Interviewer: The target is the bacterial YcgL domain-containing protein AXW15_07315: MKICSVYLSSRKDEMYLYVDKRDKLSKVPEALLEMFGAAKLVMDIPLTAKRKLARVDVDKVVAGLEEKGYYLQMPPPKDDYMLDLHKDRPESGVR

The starting binder is this nanobody: QVQLVESGGGMVQPGGSLRLSCAASGFKVEYLDTSWVRRAPGKGPEWVSTIRPLSGTTSYADSVKGRFTISRDNAKNTLYLQMNSLKPEDTALYYCTASPGGVNRGNVEQYAYWGQGTQVTVSS

A model of the two together, with the target as the first chain:
């Protein structure tokens, strides 16, 4: 559980799967893999490397791996009307 | 293991052009969100541009739209920033960055991987 493999979806841009390196995609439901498309291995990351995961909370990744054997990161909203109106403002506030 | 090495900075007169390069290793540039971020003297980091992994869709800060073009060469595993019509306010240290899981333009300090930066100076 200490090394996470990160895969990029071939069907949905900026959609990523995080799995235990030892498992690869074996614990990912077949229906999810069909929607995900061919998985492109991006990198292997130690789960202590919080900064290397950008938008995703490492604690959520760890919880997903422990509970289900994977964590799915959905892409950010592309054409959110509220995001367009607040282009120069952080979504989560200042900090 | 992941490395980003910027090059192409230098001094240029207002109205001039420069092309920055970022050689990536440890990942394929088309598999992560890759971005340019700049830090002007006395200022915090400012997002400049991003190219998305699969689609190659690009986005730009309003201050550089129409003047800067982000691109990549997947065969060379290299990210580029073509900077035209440069202004003194474009003077900054320019960083190449890469992040899994998408990026939030408002939180550049959370971006995962950073190069060392290349200096761009625009002055008369």
């Amino acid at each position: 559980m200490k090394i996470c493999s990160v895969y990029l979806s071939s069907r949905k841009d900026e959609m990523y799967l995080y799995v235990d390196k030892r498992d690869k995609l074996s614990k990912v439901p077949e229906a999810l893999l069909e929607m995900f498309g061919a998985a492109k291995l991006v990198m292997d990351i130690p789960l202590t490397a919080k900064r290397k995961l950008a938008r995703v909370d490492v604690d959520k990744v760890v919880a997903g791996l422990e509970e289900k054997g994977y964590y799915l990161q959905m892409p950010p909203p592309k054409d959110d009307y509220m995001l367009d109106l607040h282009k120069d403002r952080p979504e989560s506030g200042v900090r | 293991q992941v490395q980003l090495v910027e090059s192409g900075g230098g001094m240029v007169q207002p109205g001039g052009s420069l092309r920055l390069s970022c050689a990536a290793s440890g990942f394929k540039v088309e598999y992560l969100d890759t971005s340019w971020v700049r830090r002007a003297p006395g200022k915090g980091p400012e997002w400049v541009s991003t190219i998305r992994p699969l689609s190659g869709t690009t986005s730009y800060a309003d201050s550089v739209k129409g003047r800067f073009t982000i691109s990549r060469d997947n065969a060379k595993n290299t990210l580029y920033l073509q900077m035209n019509s440069l202004k003194p306010e474009d003077t900054a240290l320019y960083y190449c960055t890469a992040s899994p899981g998408g990026v939030n333009r408002g939180n550049v300090e959370q971006y995962a991987y950073w190069g060392q930066g290349t200096q761009v100076t625009v002055s008369s």

How does it sit?

Designer: All structures and binding effects here are computed, not measured. Numbering runs sequentially along each chain, with no antibody scheme. In CDR1, Tyr31 lies against the target's strand residues Leu8, Lys40, Leu41 and Val42, while Phe27 and Leu32 meet target Met43. CDR2 holds the target loop bearing Asp13 and Glu14, and CDR3 reaches target Lys52 and Arg55.

Interviewer: What does Q110G do in the nanobody's CDR3?

Designer: Gln110 only grazes target Ala54, and the edit is predicted to be neutral. Gly110 gains a backbone hydrogen bond to Ala54 while binder Gly101 loses one to target Arg55, perhaps an even trade. The start remains the parent, the best design so far.

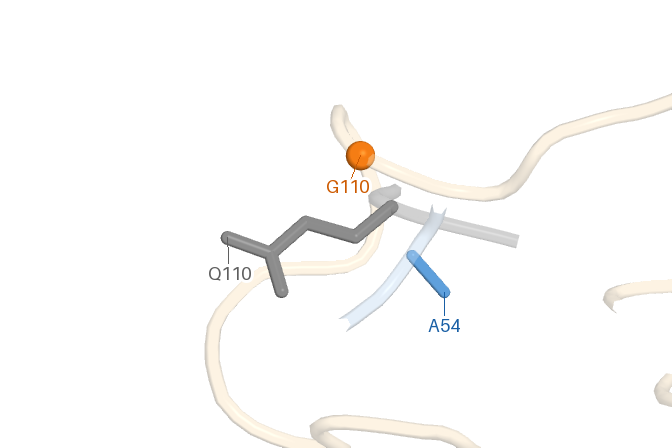
Q110G beside target Ala54, with the old side chain gray, the new residue orange and the target blue. Only one of the repeated predictions is pictured each time, with dashes for its possible hydrogen bonds; the text follows the consensus of the predictions, so the two can differ.

Interviewer: And L54M with G102W?

Designer: Leu54 rests on target Leu8, Ser10 and Asp13, while Gly102 skims Glu14, Arg55 and Pro76. Predicted affinity decreases. Met54 keeps leucine's contacts and Trp102 meets target Pro76, but binder Gly101 loses its bond to Arg55. That loss may matter, though neither edit is isolated.

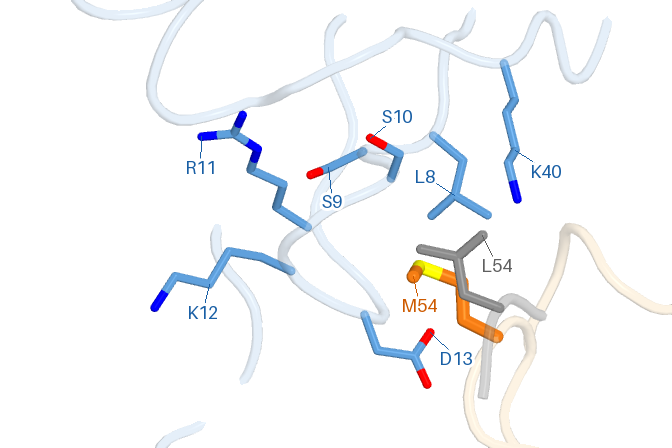
L54M among target Leu8, Ser10 and Asp13.

Interviewer: What about P100F with R105Y?

Designer: Pro100 makes faint contact with target Val6, Tyr16 and Leu53, and Arg105 sits near the target's likewise positive Lys87. This mutant is predicted to bind better and becomes the parent. In a shifted pose, Phe100 nestles against target Val6, Tyr16, Met43, Ile45 and Leu53, with a backbone hydrogen bond to Gln73. Tyr105 meets target Leu85. Filling a hydrophobic pocket and removing a repulsion could both contribute.

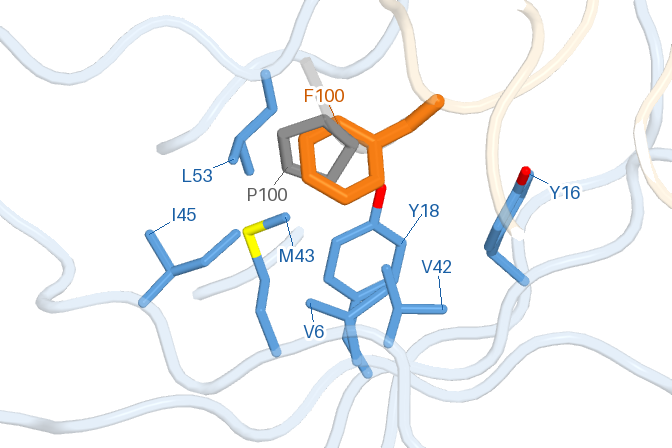
P100F among target Val6, Tyr16, Met43, Ile45 and Leu53.

Interviewer: How do G102R, N104S and Q110G fare together?

Designer: Gly102 now makes backbone hydrogen bonds to target Glu14 and Arg55. Asn104 brushes target Tyr81 and Asp84, and Gln110 brushes Ala54 and Arg55. The calculation disfavors the combination. Arg102 keeps both bonds and adds a salt bridge to Glu14, but the pose moves, and binder Asp33 and Pro53 lose their packing against that glutamate. The new ion pair may come at its neighbors' expense.

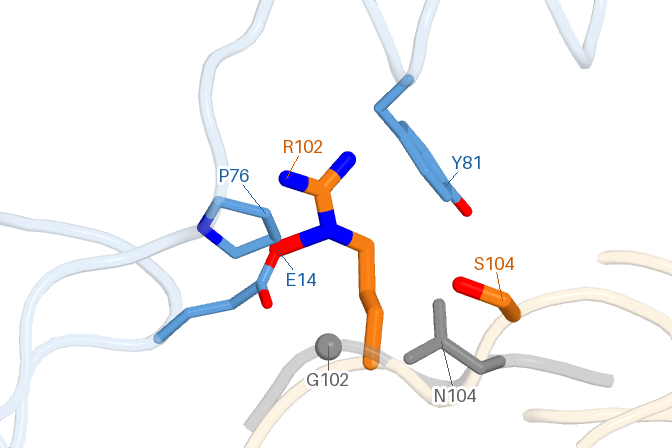
G102R and N104S near target Glu14, Pro76 and Tyr81, with the parent laid onto the new pose.

Interviewer: And N104S alone?

Designer: Asn104 has just those light contacts with target Tyr81 and Asp84. Predicted affinity is about the same, so the parent stays. The pose adjusts and Ser104 grazes target Leu85, suggesting a peripheral position.

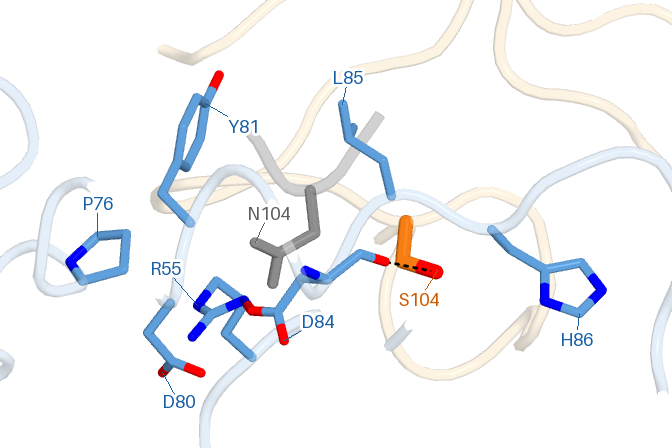
N104S near target Tyr81, Asp84 and Leu85.

Interviewer: What happens with G26D and Y31E in CDR1?

Designer: Gly26 skims target Val42 and Met43, while Tyr31 covers Leu8 and Lys40 through Val42. The pair is predicted to impair binding severely. The binder shifts, Asp26 finds no lasting partner, and Glu31 keeps most contacts but loses target Leu41. A carboxylate probably suits this largely nonpolar surface less than a ring does, although Asp26 may share the cost.

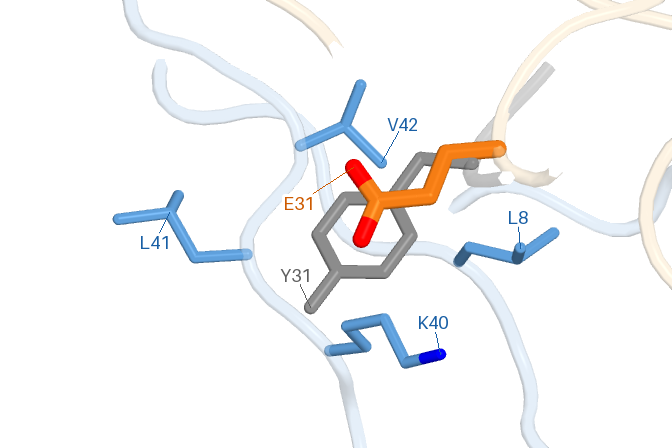
Y31E against target Leu8, Lys40, Leu41 and Val42.

Interviewer: What of S99T with Q110G?

Designer: Ser99 lightly touches target Tyr16 and Ala54, as Gln110 does Ala54 and Arg55. The mutant is predicted to be neutral and is not kept. Both replacements remain in marginal contact, which may be why.

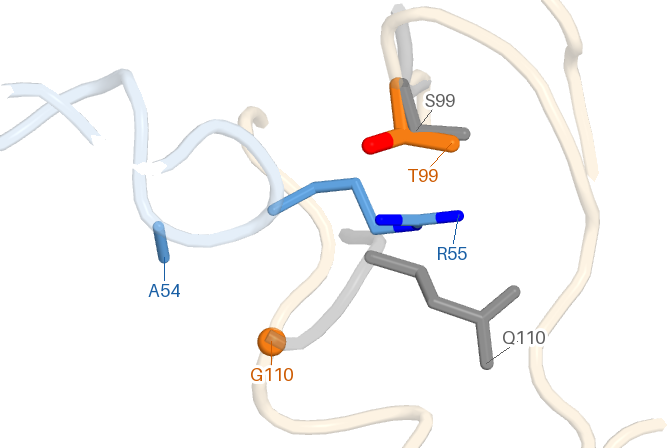
S99T and Q110G near target Ala54 and Arg55, with the parent laid onto the new pose.

Interviewer: And D33T, S99T and N104S?

Designer: Asp33 presses against target Glu14, acid against acid, while Ser99 and Asn104 make only glancing contacts. Predicted affinity increases, and all three edits pass into the parent. The pose shifts and Thr33 hydrogen-bonds to Glu14, whereas Thr99 stays marginal and Ser104 has no stable contact. Exchanging repulsion for a hydrogen bond is the likeliest explanation, but this mutant does not isolate D33T.

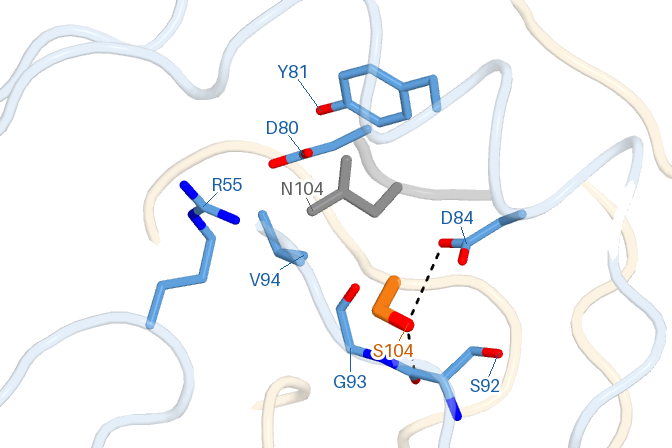
N104S near target Asp80, Tyr81 and Asp84.

Interviewer: How about T33I, S55G and Y111R?

Designer: Thr33 hydrogen-bonds to target Glu14 and Ser55 to Asp13, while Tyr111 grazes Ala54. This mutant is predicted to bind far worse. In the altered pose, Ile33 touches Glu14 without bonding, and Gly55 lets go of Asp13. Arg111 forms a salt bridge with target Asp57, apparently too little to compensate.

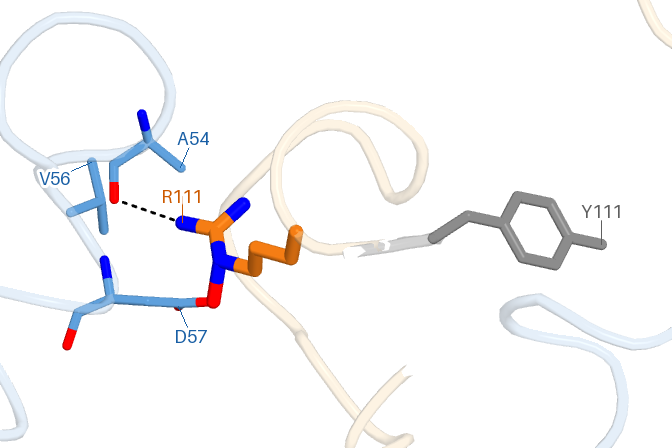
Y111R near target Ala54, Val56 and Asp57, with the parent laid onto the new pose.

Interviewer: What do G102F and V103A do?

Designer: Gly102 has its backbone bonds to target Glu14 and Arg55, and Val103 skims Tyr81. Predicted binding is essentially unchanged, and the parent stands. Both new residues make only faint contacts, so those bonds seem dispensable here. The contacts do not show what offsets their loss.

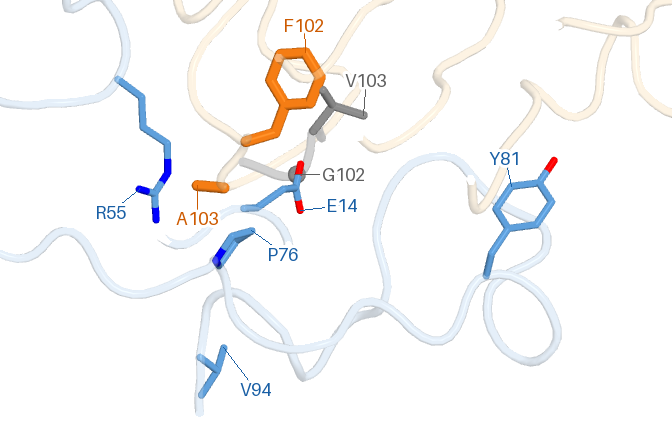
G102F and V103A near target Glu14, Arg55, Pro76 and Tyr81.

Interviewer: And F100P, G101A and E109R?

Designer: Phe100 occupies the target pocket around Val6 and Tyr16, Gly101 brushes Gln73 and nearby residues, and Glu109 grazes Ala54. The set is strongly disfavored by the calculation. Pro100 hardly reaches target Tyr16 and Tyr18, and the binder moves. Ala101 meets target Gln73 and Arg109 meets Asp88, but the emptied pocket probably outweighs both.

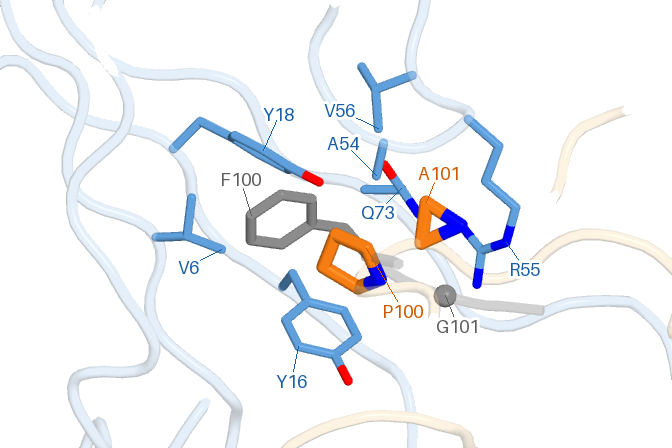
F100P and G101A among target Val6, Tyr16, Tyr18 and Gln73.

Interviewer: What if F100P comes with S104R and G106P?

Designer: Phe100 fills that pocket, Ser104 has no regular partner, and Gly106 skims target Ser92. Predicted affinity decreases sharply. The pose changes, proline again vacates the pocket, Arg104 approaches the target's positive Arg55, and Pro106 holds nothing. The shared reversion points to Phe100 as an anchor, though other edits accompany it both times.

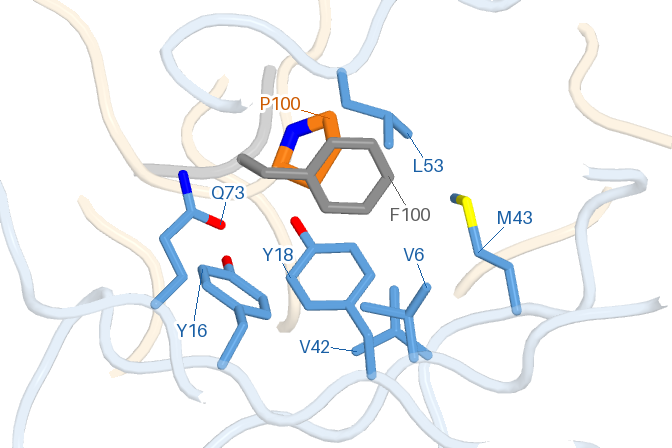
F100P among target Val6, Tyr16, Met43 and Leu53.

Interviewer: How does E30V with S55K fare?

Designer: Glu30 just reaches target Leu8, and Ser55 bonds to Asp13 through backbone and side chain. The pair is predicted to be highly deleterious. Val30 has no lasting contact, and Lys55 trades those bonds for a salt bridge to Asp13. As the pose shifts, binder Thr33 loses its bond to target Glu14. This acidic loop may need close hydrogen bonding more than opposite charge.

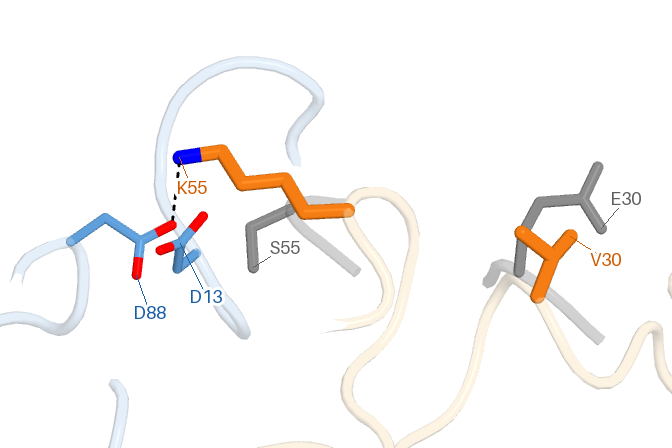
S55K and E30V with target Asp13 and Asp88.

Interviewer: And G102N, G106E and Q110V?

Designer: Gly102 bonds to target Glu14 and Arg55, while Gly106 and Gln110 lie at the fringe. The mutant is predicted to bind worse. Asn102 exchanges those bonds for contact with target Pro76, Glu106 has no partner, and Val110 stays marginal. Binder Tyr105 also slips off target Tyr81. Since Phe102 loses the same bonds without a net penalty, the accompanying change of pose may matter more.

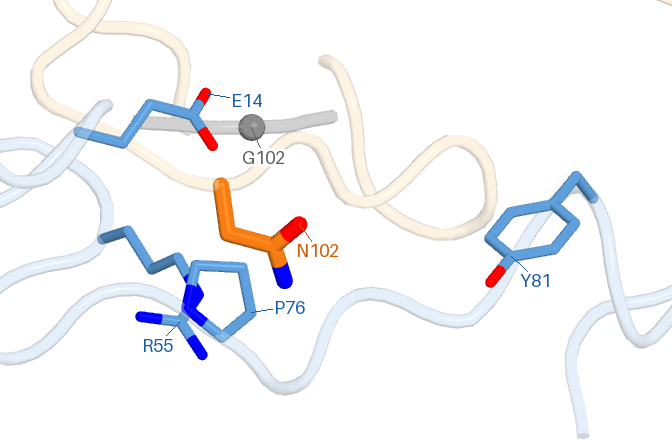
G102N near target Glu14, Arg55, Pro76 and Tyr81.

Interviewer: What about L32W with R52K?

Designer: Leu32 sits against target Tyr16 and Val42, and Arg52 against Glu14 and Tyr81. These edits are predicted to impair binding greatly. Trp32 swaps Tyr16 for Met43, and Lys52 pairs with Glu14 but nears the target's positive Lys78. Binder Val2 and Phe27 lose target Met43, so the bulky indole may displace its neighbors, with repulsion possibly adding to the cost.

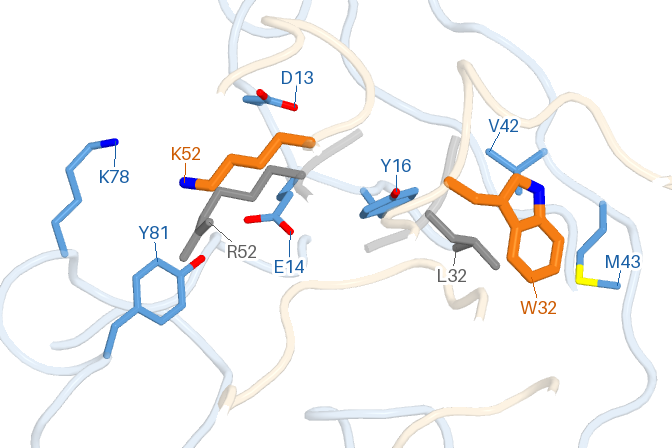
R52K and L32W among target Glu14, Tyr16, Val42, Met43 and Lys78.

Interviewer: And Q110G alone, on this parent?

Designer: Gln110 still brushes target Ala54 and Arg55. Here the edit is predicted to be beneficial, and it joins the parent. Gly110 makes the same light contacts, and binder Gly102 loses its bond to Arg55, so the contacts do not explain the gain. The edit's effect appears to depend on the surrounding sequence.

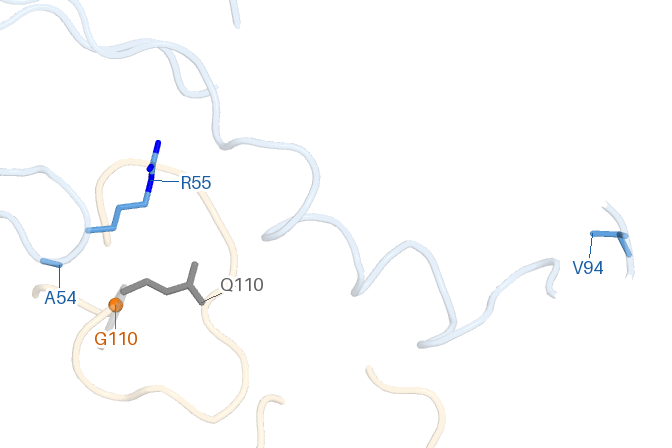
Q110G near target Ala54, Arg55 and Val94.

Interviewer: What happens with L32Y and Y105L?

Designer: Leu32 rests on target Tyr16 and Val42, while Tyr105 skims Tyr81, Met82 and Asp84. Predicted affinity decreases steeply. The mutant cannot be placed reliably on the target, so its contacts are unknown. Crowding at binder position 32 would fit the tryptophan result, but that remains a guess.

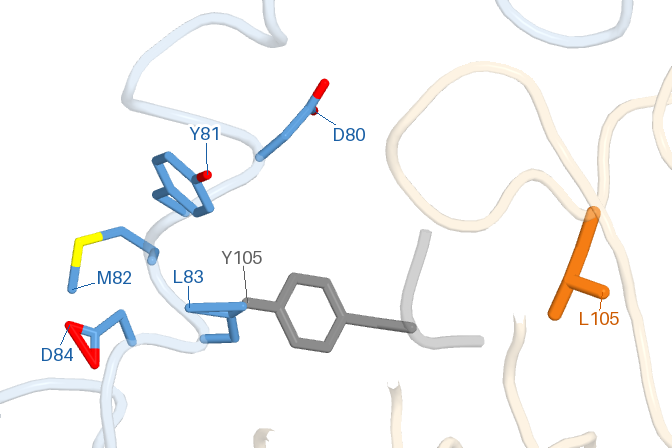
Y105L near target Tyr81, Met82 and Asp84, with the mutant laid onto the parent's pose.

Interviewer: And L54H with A112Y?

Designer: Leu54 lies along target Ser10, Arg11 and Asp13, with a backbone bond to Asp13, while Ala112 grazes Lys52 and Ala54. The calculation strongly disfavors this pair. In a shifted pose, His54 loses the bond and most of the packing, and Tyr112 meets target Leu85. A loosened CDR2, added bulk in CDR3, or both may be responsible.

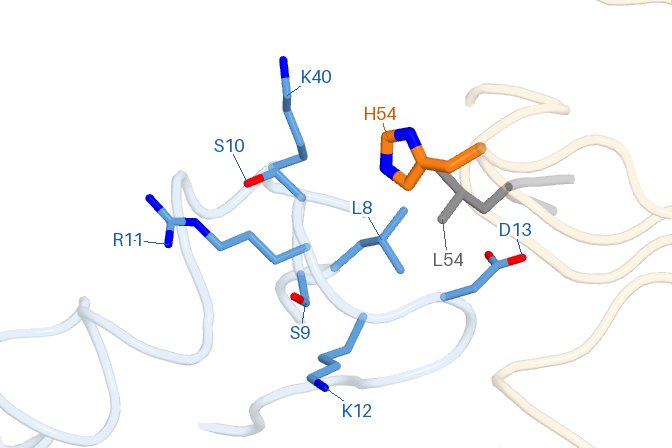
L54H beside target Ser10, Arg11 and Asp13.

Interviewer: Which design comes out best overall?

Designer: The one carrying D33T, S99T, P100F, N104S, R105Y and Q110G. Its interface is modelled with confidence, and it is predicted to bind far better than the start: QVQLVESGGGMVQPGGSLRLSCAASGFKVEYLTTSWVRRAPGKGPEWVSTIRPLSGTTSYADSVKGRFTISRDNAKNTLYLQMNSLKPEDTALYYCTATFGGVSYGNVEGYAYWGQGTQVTVSS

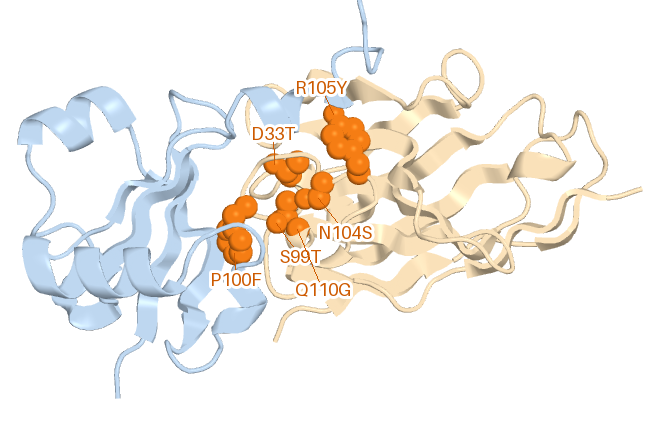
The final complex, with the target pale blue, the binder pale orange and side chains that differ from the start as orange spheres.

Interviewer: What does this target want from a binder?

Designer: The predictions favor covering its hydrophobic surface while hydrogen-bonding to its acidic loop. On the hydrophobic side, that means an aromatic ring at binder position 100, filling the pocket of target Val6, Tyr16, Met43, Ile45 and Leu53. Alongside it, binder Tyr31 and a modestly sized Leu32 cover the strands, and Val2, Phe27 and Tyr113 surround target Met43.

At the loop, they favor small hydroxyl side chains, with binder Thr33 facing target Glu14 and Ser55 facing Asp13. Binder Arg52 adds a salt bridge to Glu14, and Pro53 and Leu54 supply nonpolar packing. Glycine at binder position 110 is favored in the refined sequence.

Mutants that empty the pocket, enlarge position 32, put an acid at 31 or strip the hydrogen bonds to target Asp13 are disfavored, although each lesson rests on combined edits. The predictions also argue against an acid beside target Glu14, and against salt bridges gained at the expense of existing contacts.